The starting design is a minibinder of 63 residues whose middle helix, one of three, lies against a nitrogen regulatory protein from Gammaproteobacteria. Every structure and every effect on binding described here is computed, not measured in an experiment.

Target sequence: MGMDEILVRDRVAVQVDVGSKKGVLEALARLIADQPEKLTSDEVFHSLMTRERLGSTGLGRGVAIPHGRTAHGDQPCGAFIYTKTGVDFDAIDEQPVDLFFALLVPDRCHDEHLRILAELAEMFSDEEFVSRIRACAGADTLFELLSAWPDRPRSYVVGHN

Starting binder: MSEEKRKELEELAKQVIEIAKKNPNSMVVRAAQLSYIAYAANSTPEERKEAKKIYEEIKKELQ

The binder's first helix gathers Leu12, Gln15, Val16 and Ile19 around the target's Leu114, and Asn25 in the following loop hydrogen bonds to target Ser125. Along the second helix, Met27, Val28, Ala31 and Ser35 follow a helical stretch of the target from Ser125 back to Leu114, while Arg30, Leu34 and Ile37 cover a neighbouring surface that includes target Arg51, Leu54, Leu59 and His67. From the third helix, Arg48 reaches target Leu54. Each candidate is compared with the parent, the best design up to that point.

The first candidate changes isoleucine 19 to methionine, where the binder's first helix rests on target Leu114. The result is a predicted loss. No reliable pose emerges, so the cause is uncertain, though a flexible methionine may fit against the leucine less snugly than a branched isoleucine.

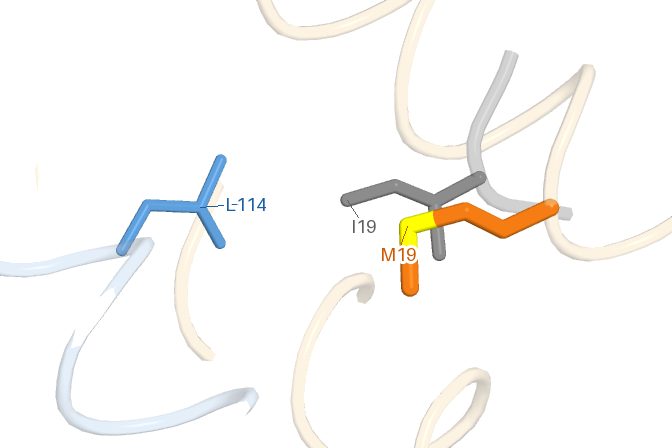
Isoleucine 19 to methionine beside target Leu114, with the old side chain in gray, the new one in orange and the target in blue. Throughout, dashed lines are the polar contacts of just the one model drawn; the text counts only contacts that most of the models share.

One turn earlier, the binder's Val16 also touches target Leu114. Mutating valine 16 to alanine is expected to hurt. The complex cannot be modelled with confidence, but the shorter side chain plausibly leaves part of that leucine's nonpolar surface uncovered.

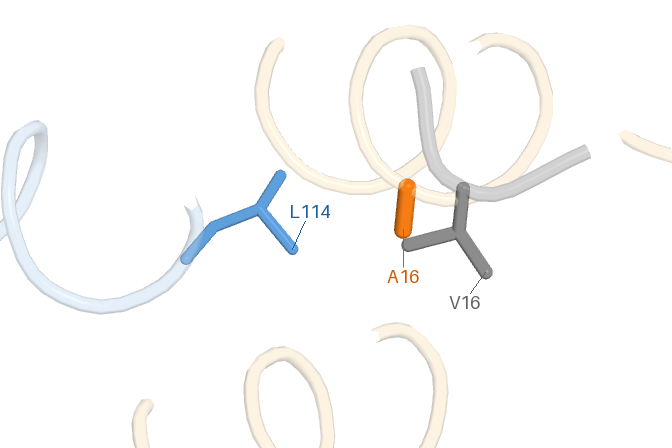
Valine 16 to alanine, shown with target Leu114.

In the binder's second helix, alanine 31 to leucine replaces a methyl group that sits against target Leu117. The modelled interaction gets much weaker, and no trustworthy pose is found. A likely explanation is that the helices approach too closely here to admit a larger side chain, however well its hydrophobic character matches.

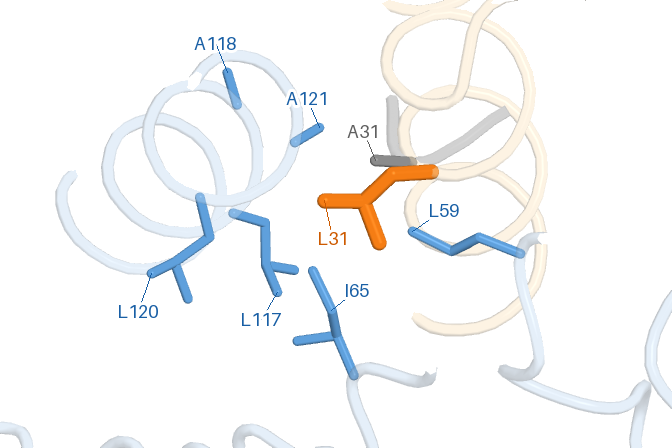
Alanine 31 to leucine among target Leu59, Ile65, Leu117, Ala118, Leu120 and Ala121.

The adjacent binder residue only grazes target Leu114. Changing it, alanine 32 to proline, brings a large predicted loss and leaves the binder's placement uncertain. Proline lacks the amide hydrogen that a helix needs and adds a bulky ring, so it may distort or crowd the main contact helix.

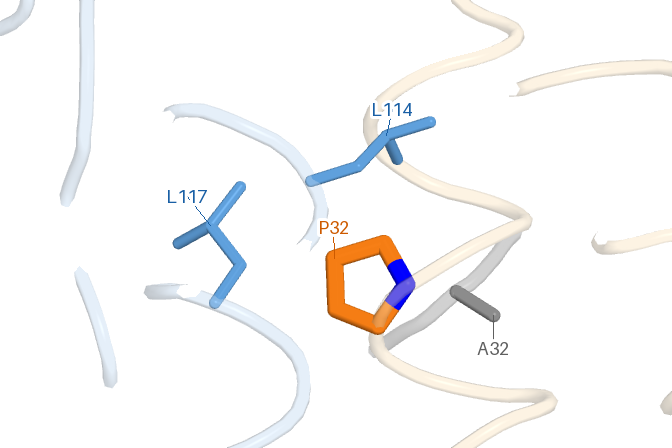
Alanine 32 to proline near target Leu114 and Leu117.

Leucine 34 to threonine alters a second-helix residue that lies against target Thr57 and His67. Predicted binding is essentially unchanged, and the parent stays. Thr34 hydrogen bonds to target Arg51, and the binder's Arg30 gains a hydrogen bond to the backbone of target Leu59. These polar contacts may just repay the packing given up with the leucine.

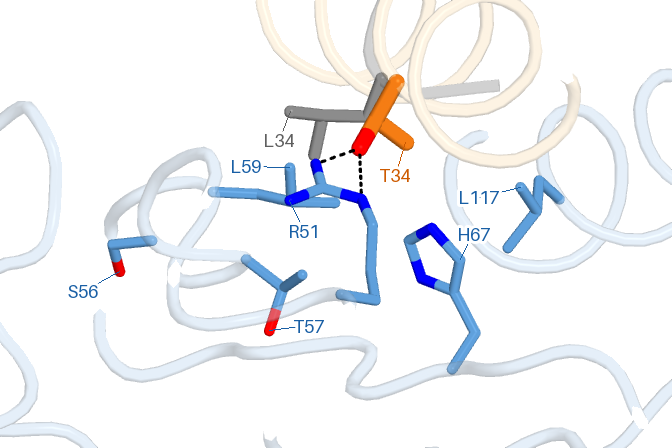
Leucine 34 to threonine, with target residues including Arg51, Thr57, Leu59 and His67.

In the binder's loop, asparagine 25 to threonine replaces the residue that hydrogen bonds to target Ser125. This candidate underperforms in silico. It has no dependable pose to inspect, but threonine, although polar, may lack the reach or geometry to reproduce the bond.

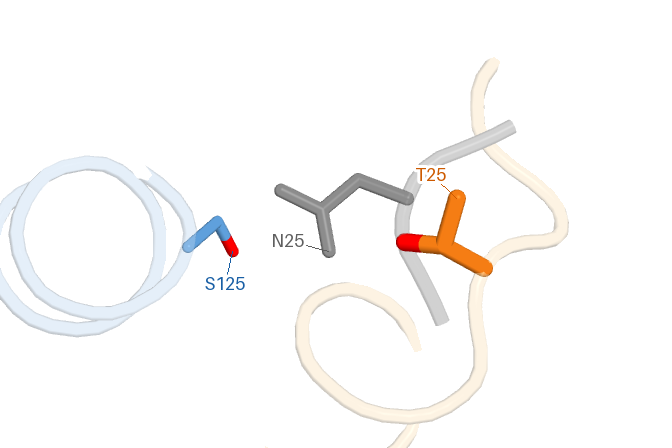
Asparagine 25 to threonine beside target Ser125.

Alanine 31 to isoleucine puts a β-branched side chain where the binder's methyl group meets target Leu117. The mutation is expected to hurt, and again the binder cannot be placed with confidence. The penalty is milder than with leucine, yet both results suggest a space sized for alanine.

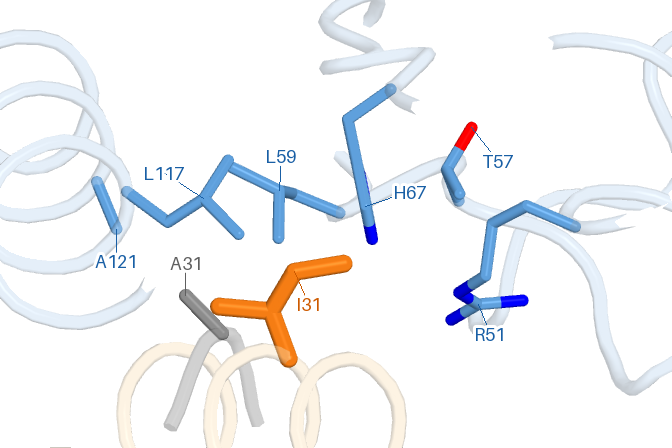
Alanine 31 to isoleucine, with target residues including Leu59, His67, Leu117 and Ala121.

Farther along the second helix, alanine 38 to serine adds a hydroxyl to a residue in only faint contact with target Arg51, His67, Arg69 and His113. A large predicted gain follows, and this candidate becomes the parent. Ser38 hydrogen bonds to target Arg51 and His67, while the binder's Ser35 picks up a hydrogen bond to target His113. A hydroxyl can both donate and accept, so serine probably satisfies this polar patch while taking up little extra room.

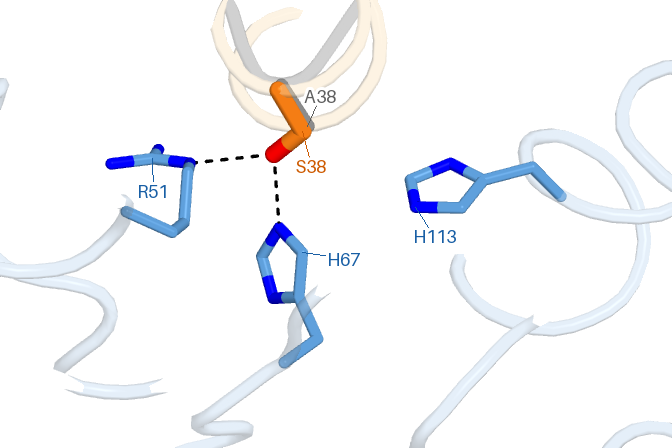
Alanine 38 to serine among target Arg51, His67 and His113.

With Ser38 in place, the binder's Leu34 rests against target Thr57. On changing leucine 34 to asparagine, the modelled interaction gets stronger, and the new parent carries both mutations. Asn34 hydrogen bonds to target Arg51, and the binder's Arg30 and Ser35 gain hydrogen bonds to the target backbone at Leu59 and Leu114, respectively. Threonine also reached Arg51, with no net benefit, so the amide may offer better geometry. The two were tried in different parents, however, and Ser38 could contribute to the difference.

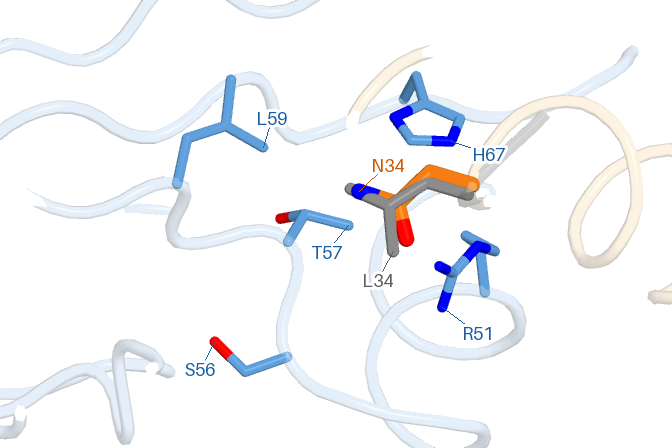
Leucine 34 to asparagine, shown with target Arg51, Ser56, Thr57, Leu59 and His67.

The binder's Ser35 now touches target Leu114 and hydrogen bonds to its backbone and to target His113. Serine 35 to lysine underperforms badly in silico. The lysine lies against target His113, Leu114 and Leu117, and binder Ala31 gains contact with target Leu59, but the serine's hydrogen bonds are gone. Their loss, together with a long, charged side chain in a confined site, probably outweighs the added packing.

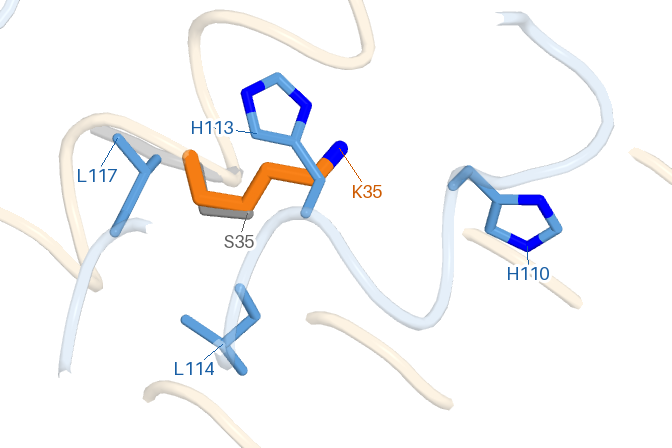
Serine 35 to lysine among target His110, His113, Leu114 and Leu117.

Arginine 30 to methionine removes the charge from a second-helix residue that contacts target Leu59 and Ile92 and hydrogen bonds to the Leu59 backbone. The computed effect is neutral, so the parent keeps its arginine. Methionine preserves the packing without the hydrogen bond, which suggests that the nonpolar part of the side chain does much of the work on these target loops.

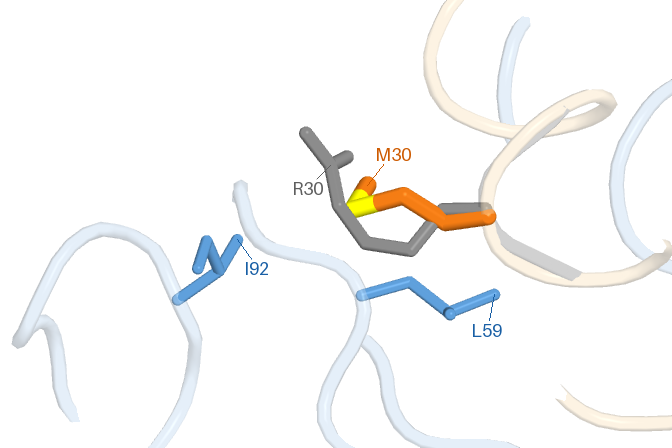
Arginine 30 to methionine beside target Leu59 and Ile92.

Asparagine 25 to arginine exchanges the loop's hydrogen-bond partner for target Ser125 for a longer, charged residue. The modelled interaction gets weaker. Arg25 touches Ser125 without bonding to it, and the binder's Met27 leaves that serine and gains contact with target Val63. The asparagine's bond may help hold this end of the interface in register.

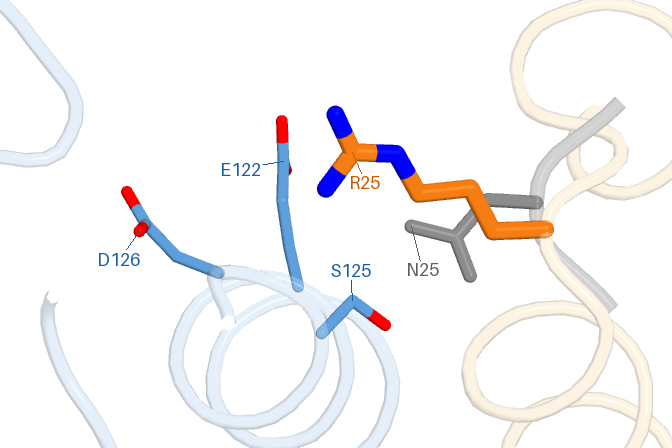
Asparagine 25 to arginine near target Glu122, Ser125 and Asp126.

Alanine 32 to methionine lengthens the second-helix side chain that just brushes target Leu114. The predicted loss is large. Met32 makes its own contacts with target Leu114 and Ala118, but the binder's Val16 and Ile19 lose their hold on Leu114, and Asn25 loses its bond to target Ser125. Methionine is comfortable in helices, so the likely problem is bulk that wedges the partners apart.

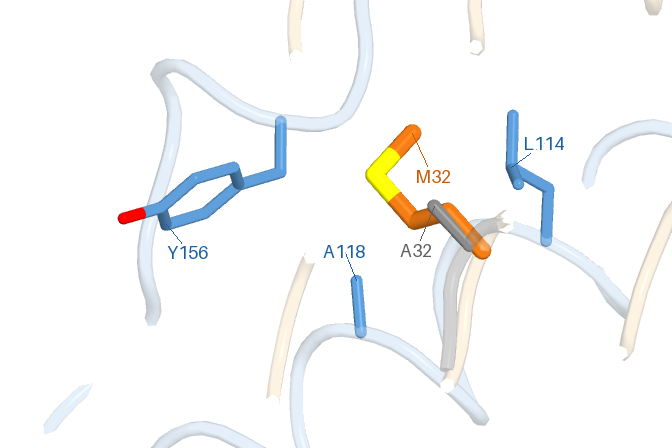
Alanine 32 to methionine, shown with target Leu114, Ala118 and Tyr156.

Near the start of the second helix, methionine 27 to phenylalanine changes a residue nestled among target Leu59, Ala121, Phe124 and Ser125. The candidate is level with the parent in silico and is not carried forward. The ring keeps those contacts and adds target Gly60 and Arg61, while binder Ser35 loses its bond to the backbone of target Leu114. The site seems to have room for an aromatic group, with the local gain perhaps offset farther along the helix.

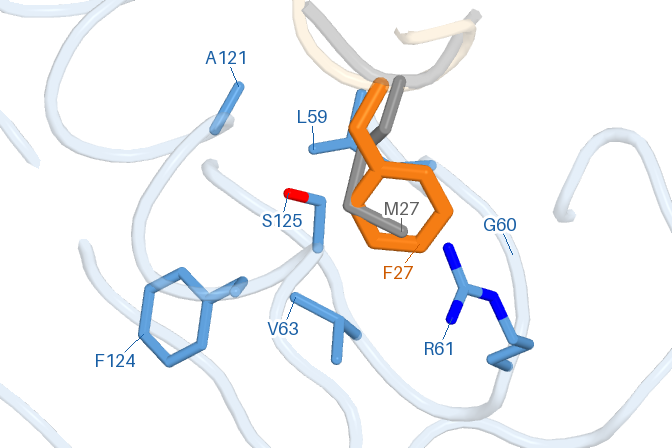
Methionine 27 to phenylalanine, with target residues including Leu59, Gly60, Arg61, Ala121 and Phe124.

Serine 35 to leucine places a hydrophobic side chain where the binder hydrogen bonds to target His113 and the Leu114 backbone. This is expected to hurt severely. Leucine contacts target His113, Leu114 and Leu117 but makes neither bond. Elsewhere, binder Ala31 meets target Leu59 and the backbone of Asn34 bonds to target Arg51, while binder Arg48 parts from target Leu54. As with lysine, a larger residue appears to sacrifice the polar contacts and shift how the binder sits.

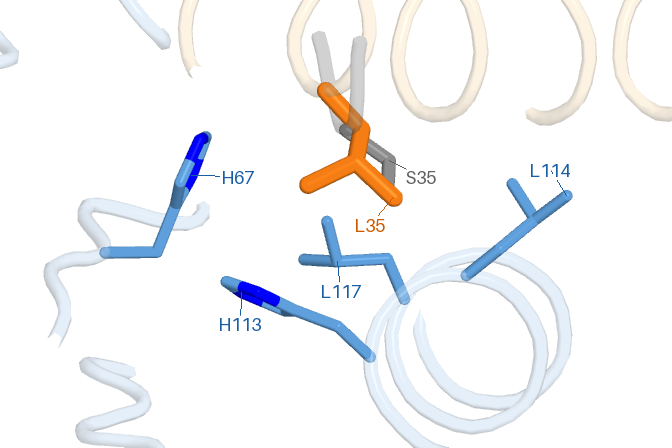
Serine 35 to leucine among target His67, His113, Leu114 and Leu117.

Serine 35 to alanine simply deletes the hydroxyl from the same binder residue, the partner of target His113 and Leu114. The outcome is a predicted loss, smaller than with lysine or leucine. Alanine still touches Leu114 but forms no hydrogen bonds. The series suggests that the hydroxyl is valuable in itself and that excess size carries a further cost.

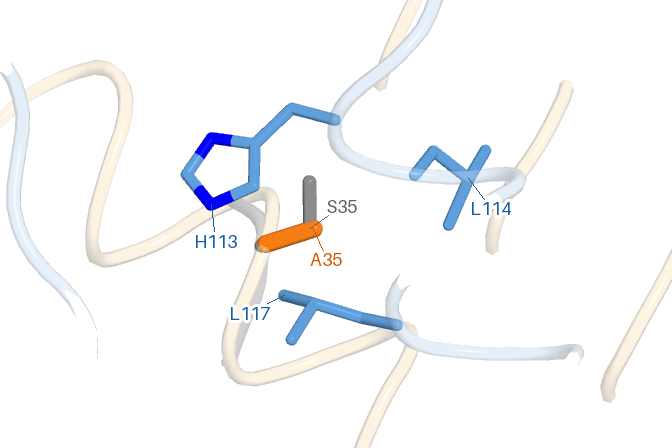
Serine 35 to alanine beside target His113, Leu114 and Leu117.

The parent's Tyr39, in the second helix, leans on target Arg69 and His110. Mutating tyrosine 39 to phenylalanine makes little difference to predicted binding, and the tyrosine is retained. Phe39 keeps the contact with His110 but not with Arg69, implying that the hydroxyl and the arginine contact add little.

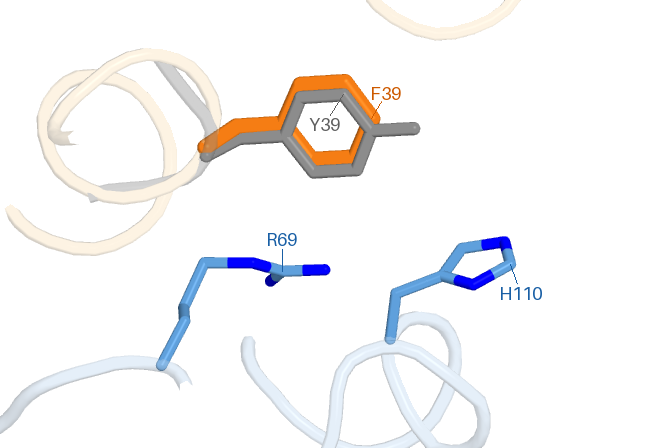
Tyrosine 39 to phenylalanine, shown with target Arg69 and His110.

Alanine 32 to leucine sets a branched side chain at the binder's glancing contact with target Leu114. The modelled interaction gets far weaker. Leu32 presses against target Leu114 and Ala118, while binder Ala31 comes away from target Leu117 and Ser35 loses its bonds to target His113 and Leu114. Methionine disrupted other contacts, but both side chains seem to make room for themselves at their neighbours' expense.

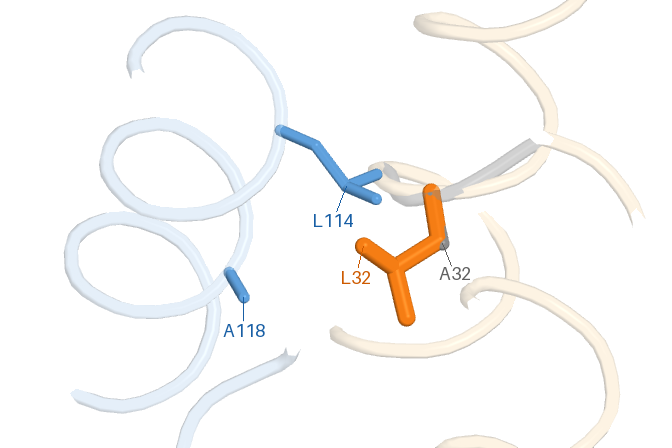
Alanine 32 to leucine near target Leu114 and Ala118.

Asparagine 25 to methionine gives the binder's loop a nonpolar side chain in place of the one bonded to target Ser125. The candidate underperforms the parent in silico. Met25 finds no lasting contact with the target, binder Met27 trades target Ser125 for Val63, and binder Val28 loses touch with target Ala118. Like the threonine and arginine results, this points to a specific positioning role for asparagine.

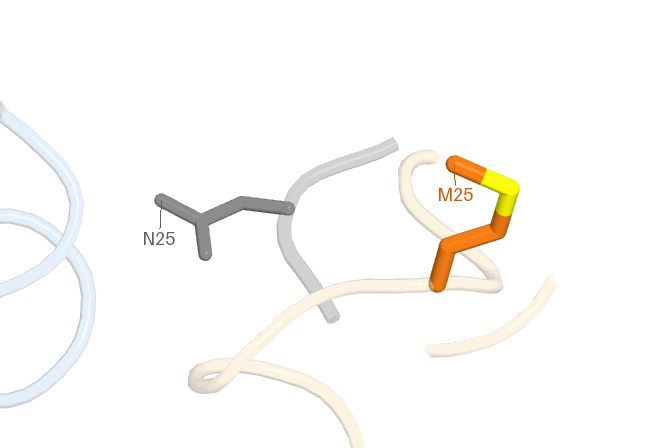
Asparagine 25 to methionine, with the old binder laid onto the new pose and no target residue near enough to be drawn.

The best design overall carries alanine 38 to serine and leucine 34 to asparagine. It far outperforms the starting design in silico, and its interface is predicted with confidence.

Final binder: MSEEKRKELEELAKQVIEIAKKNPNSMVVRAAQNSYISYAANSTPEERKEAKKIYEEIKKELQ

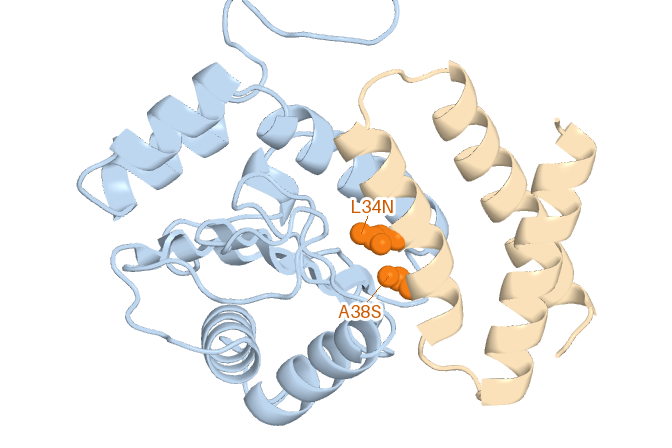
The whole final complex, with the target in pale blue, the binder in pale orange and the side chains that differ from the start as orange spheres.

The predictions favor a binder whose second helix offers compact polar side chains to the target's Arg51, His67 and His113: asparagine at 34 and serines at 35 and 38. They also favor asparagine at loop position 25, opposite target Ser125, and the branched hydrophobic Val16 and Ile19 against target Leu114. Other binder positions allow some choice, with methionine or phenylalanine at 27, arginine or methionine at 30, and tyrosine or phenylalanine at 39 performing about equally in the models.

The predictions are least forgiving where the binder passes close to target Leu114, Leu117 and Ala118. There they favor alanine at binder positions 31 and 32, and they argue against proline at 32 and against added bulk at 31, 32 or 35. A larger side chain in this stretch can touch more of the target and still be expected to weaken binding, probably because it displaces the hydrogen bonds and close packing that small residues allow.